Q: What is the target?

A: It is a nucleotidyltransferase domain-containing protein from the DPANN group of archaea, possibly just one domain of it.

Target: MVQKTAQIKNLELATKFKKKIGKSIDLDRFILFGSRAGSGFRQDSDFDLLIISKDFEKIPWYKRAGRFYLMWDEDYPLEILCYTPEEIERRKGKVGIISEAMQKGVEI

Q: Where does the binder sit, and what does it start as?

A: The site includes a helical stretch of the target and neighboring strands. The binder is a helical, 84-residue minibinder. All structures and effects here are computed, not measured, with each outcome resting on a prediction model's score for the interface.

Starting binder: QNQEEEEEREERRARRLLRKLISFFQAIKEVKDPKEKKKLLKKLKKNFRKFKKSSKARRVLSELDEEDEPLFRSLLEFLKKENQ

Q: The first candidate is I22->M. In the binder's first helix, I22 rests against target W61. What happens?

A: The mutation is computed to be strongly unfavorable, and the model cannot place the binder reliably. A compact, branched side chain may fit this aromatic surface better than flexible methionine.

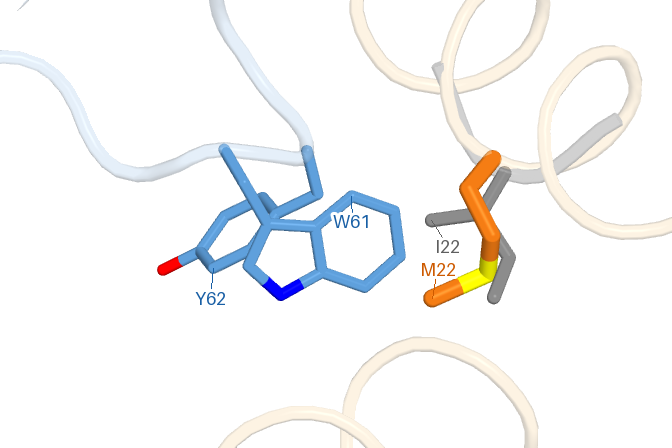
Binder I22->M beside target W61 and Y62, with the old side chain gray, the new one orange and target residues blue. Here and below, any dashes link polar atoms that lie close in one sampled model; only those that persist from model to model count as bonds in the text.

Q: What about E36->D, in the second helix, where E36 has no consistent target contact?

A: It is superior by the score and becomes the best design so far. Binder D36 and K39 now meet target L70, and binder E30 forms a salt bridge with target K63. The binder loses its R13 bridge to target D46 and its A27 contact with L70. The shorter acid may let it settle differently.

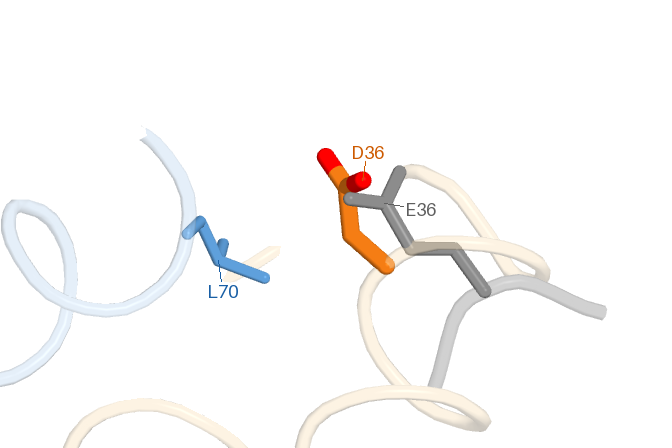
Binder E36->D near target L70, with the old binder laid onto the new pose.

Q: Next is R19->A + L71->H. R19 lies against target W61, and L71, in the fourth helix, against target Y62.

A: This candidate is much less likely to bind, by the model. Both contacts persist, but alanine covers less of a ring and histidine is more polar than leucine. Either could be responsible.

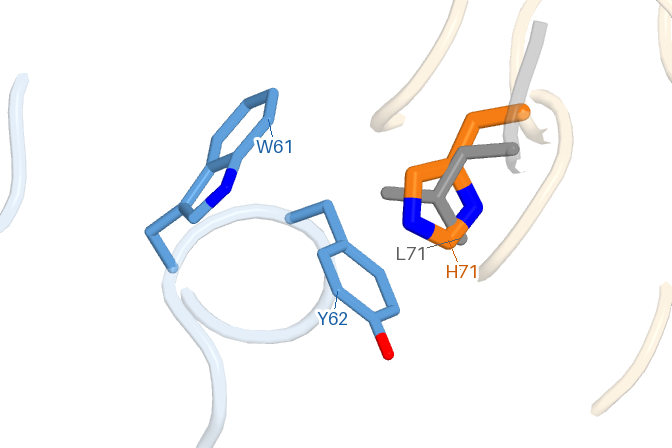
Binder L71->H beside target W61 and Y62.

Q: And E30->V + D36->Y? The old residues bridge to target K63 and touch target L70, respectively.

A: The score ranks it far inferior. The binder adopts a different pose, with V30 on L70 and Y36 hydrogen-bonded to the backbone of target Y69. Losing the salt bridge or adding bulk at 36 could drive that shift.

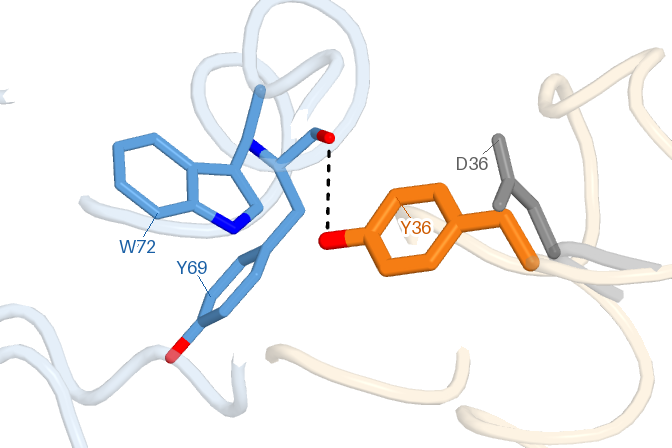
Binder D36->Y near target Y69 and W72, with the old binder laid onto the new pose.

Q: How does E30->D fare, shortening the partner of target K63?

A: The score is about level, so E30 stays. Aspartate forms the same bridge, suggesting that either acid can reach.

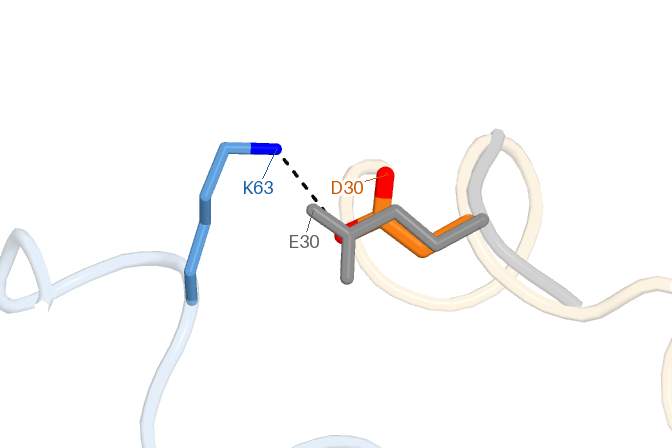
Binder E30->D beside target K63.

Q: Then E30->K + K43->A? E30 pairs with target K63, while K43 only grazes target Y69.

A: The pair is computed to be highly unfavorable, with no dependable placement. Lysine at 30 would face another positive charge, a plausible cause, though the alanine's effect is not separated out.

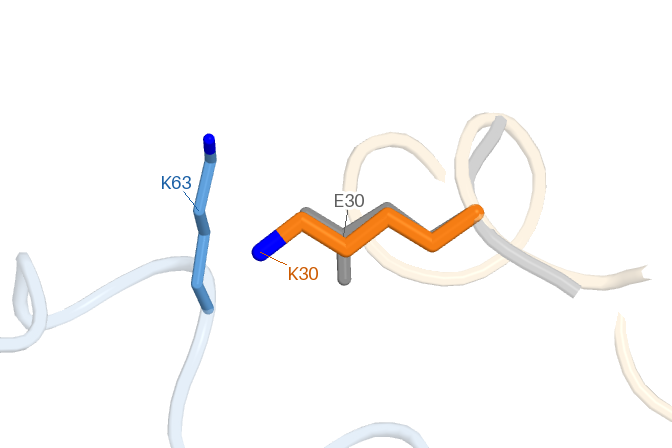
Binder E30->K near target K63.

Q: What of R19->Y + K20->L? R19 contacts target W61, and K20 lies along target Y69 while hydrogen-bonding to the backbone of target L78.

A: By the model, binding becomes far less likely. Y19 and L20 still meet those rings, but leucine's side chain cannot donate the hydrogen bond. That loss may matter, as may replacing arginine.

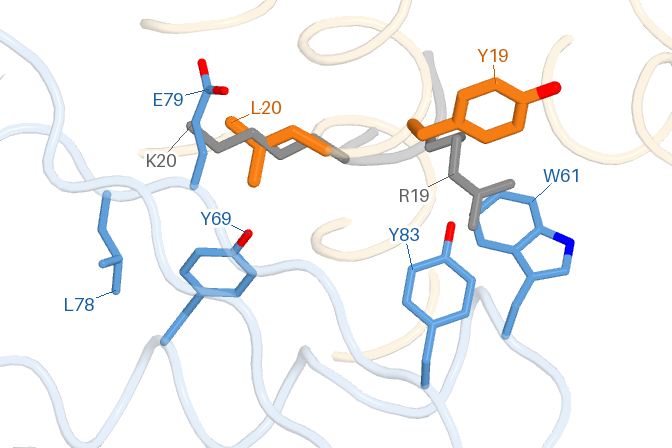
Binder R19->Y + K20->L among target W61, Y69, L78, E79 and Y83.

Q: Q26 leans on target Y62. What does Q26->A do?

A: It is computed to be roughly neutral and is not kept. Alanine still touches Y62, and binder K20 gains contact with target E79. The glutamine's amide seems dispensable here.

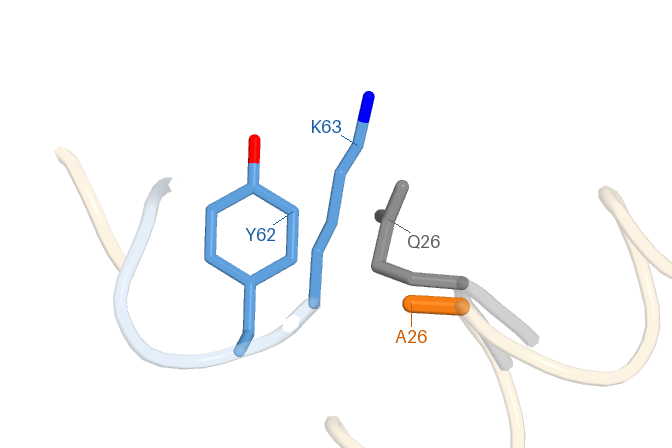
Binder Q26->A beside target Y62 and K63.

Q: Consider K43->W + L71->W. K43 brushes target Y69, and L71 sits on target Y62.

A: Binding is about as likely as before, by the model, so neither carries forward. Binder W43 spreads over target Y69, W72 and L78, but W71 has no stable contact, and binder R16 stops packing against target E79. Gains and losses may cancel.

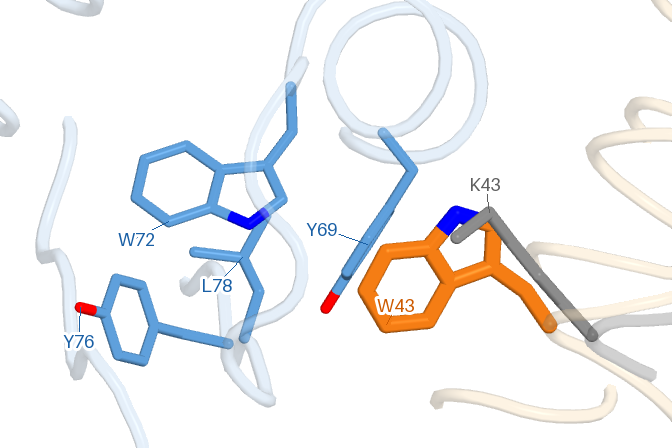
Binder K43->W among target Y69, W72, Y76 and L78.

Q: K39->E reverses a charge that rests against target L70. What follows?

A: The score hardly moves, and K39 stays. Glutamate also touches L70, so the contact probably depends on the side chain's carbon stem more than its charge.

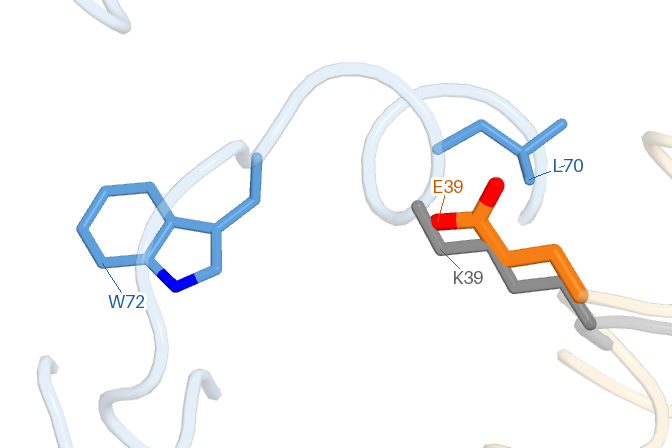
Binder K39->E near target L70 and W72.

Q: How about R16->N + Q26->D + D36->I? R16 forms a salt bridge with target E79 and contacts target I97. Q26 meets target Y62, and D36 target L70.

A: This is far inferior by the score, and the binder's position becomes uncertain. Asparagine lacks arginine's reach and charge, which would cost the bridge, but the other two mutations may contribute.

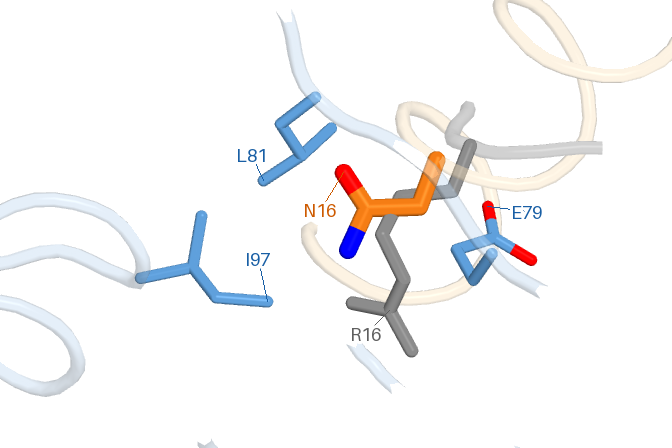
Binder R16->N near target E79, L81 and I97.

Q: And K20->F + E30->F + K39->E? On the target, K20 engages Y69 and the L78 backbone, E30 pairs with K63, and K39 touches L70.

A: The combination is computed to be very unfavorable, and no convincing complex emerges. Since K39->E alone is neutral, suspicion falls on the phenylalanines, which can supply neither the hydrogen bond nor the salt bridge.

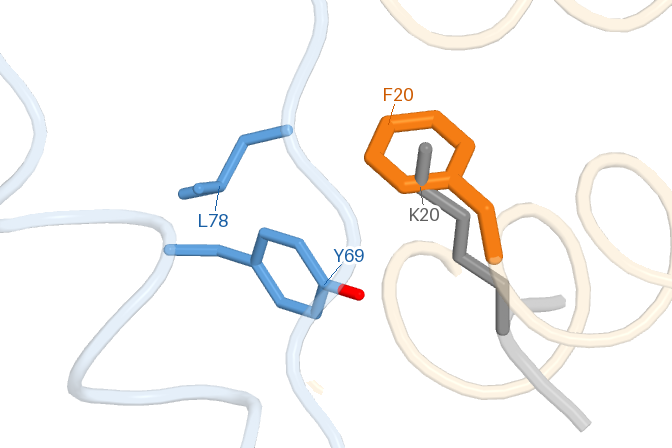
Binder K20->F near target Y69 and L78.

Q: What happens with R19->W + L40->F, where R19 lies on target W61 and L40 on target L70?

A: The model finds it much less likely to bind and settles on no clear arrangement. Larger rings may crowd either spot. Replacements of R19 repeatedly accompany large losses, though always alongside another mutation.

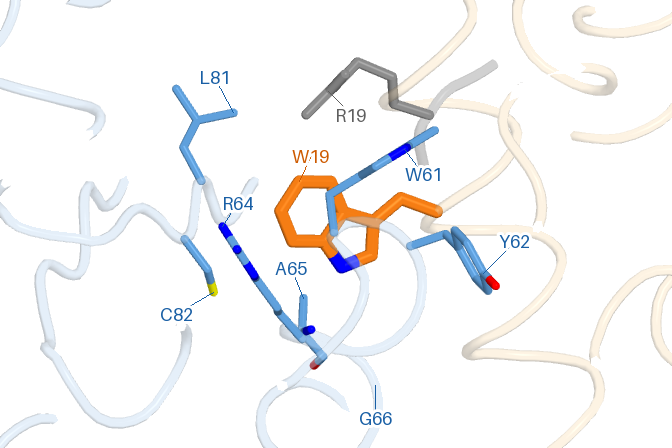
Binder R19->W among target W61, Y62, R64, A65, G66, L81 and C82.

Q: Now R12->E + D68->E. R12 has no lasting target contact, and D68 just skims target W61.

A: The pair is computed to be favorable, giving a new best design so far. Binder E12 lightly touches target I97, E68 still skims W61, and neighboring binder E67 gains a hydrogen bond to W61. That bond may help, but neither mutation can be credited alone.

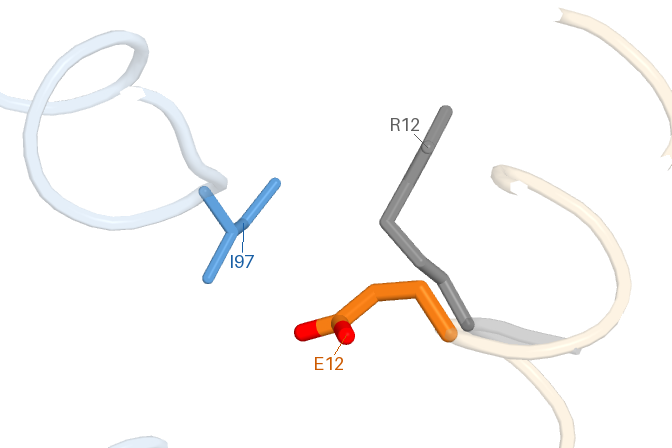
Binder R12->E beside target I97.

Q: F24 packs against target Y69. What is the effect of F24->S?

A: The result is greatly inferior by the score. Serine scarcely reaches Y69, so the lost ring-to-ring packing is the likely cause.

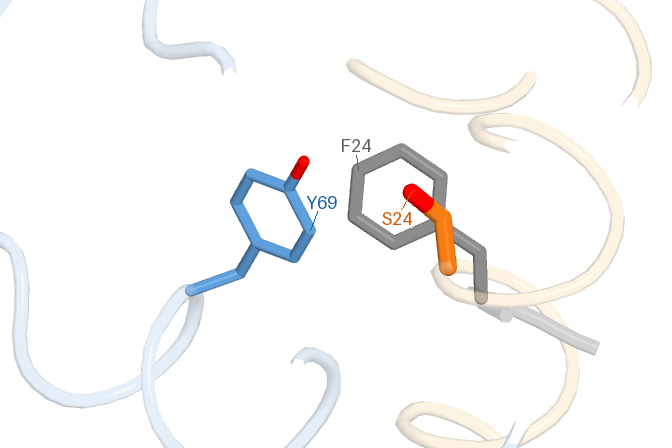
Binder F24->S beside target Y69.

Q: What about E8->R + S23->T + E30->D? E8 makes no regular target contact, S23 faintly touches target W61, Y62 and G66, and E30 bridges to target K63.

A: This candidate is more likely to bind, by the model, and becomes the best design so far. Binder T23 packs against target A65, D30 keeps the bridge, and R8 remains out of steady contact. Threonine's extra methyl may fill a small gap, although the arginine could act indirectly.

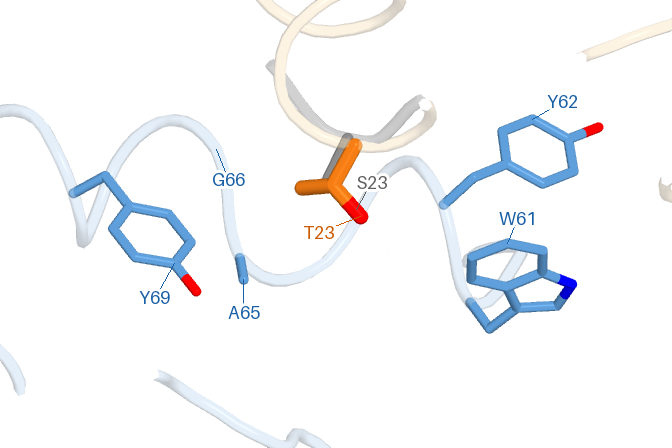
Binder S23->T among target W61, Y62, A65, G66 and Y69.

Q: And F24->Y + D30->S + L71->F? Their present target partners are Y69, K63 and Y62, respectively.

A: It is inferior by the score and is set aside. Binder Y24 and F71 keep their partners, while S30 loses the salt bridge. Binder T23 gains contact with target Y69 and K39 a hydrogen bond to the target's L70 backbone, but I22 loses touch with Y62. The missing bridge is one plausible cause among several.

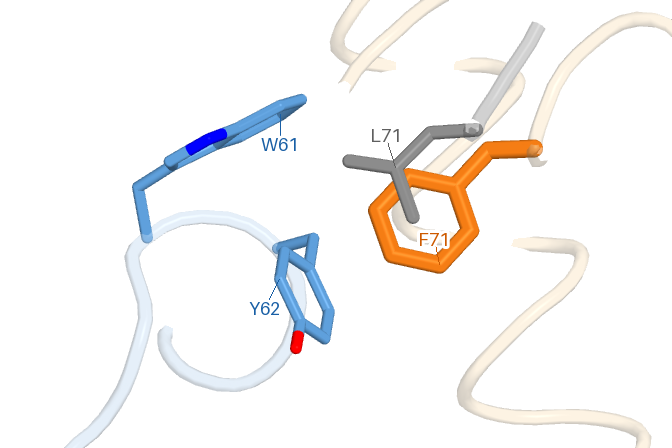
Binder L71->F beside target W61 and Y62.

Q: Which design is best overall?

A: The one carrying E8->R + R12->E + S23->T + E30->D + E36->D + D68->E. It is far superior to the start by the score, with a confidently predicted interface in which binder E12 also hydrogen-bonds to the backbone of target I97.

Final binder: QNQEEEERREEERARRLLRKLITFFQAIKDVKDPKDKKKLLKKLKKNFRKFKKSSKARRVLSELDEEEEPLFRSLLEFLKKENQ

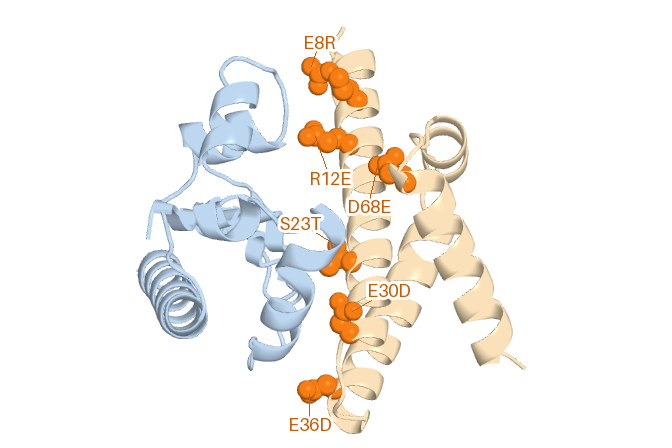
The whole final complex, with the target pale blue, the binder pale orange and side chains that differ from the start as orange spheres.

Q: What does this target want from a binder?

A: The predictions favor a first helix that lays nonpolar side chains on the target's aromatic rings: branched I22 against W61 and Y62, and aromatic F24 against Y69. Small T23 suits target A65.

Charged side chains flank that core. The binder's R16 pairs with target E79, R19 covers W61, K20 reaches the L78 backbone, and an acid at 30 pairs with K63. The evidence for these comes mostly from combined mutations.

From the other helices, the binder's short D36 and nonpolar L40 meet target L70, while E67 and L71 meet W61 and Y62. Position 26 tolerates alanine and 39 a reversed charge.

The predictions argue against methionine at 22, serine at 24 and, less directly, bulk at 36 or trading the charges at 16, 19, 20 and 30 for neutral side chains.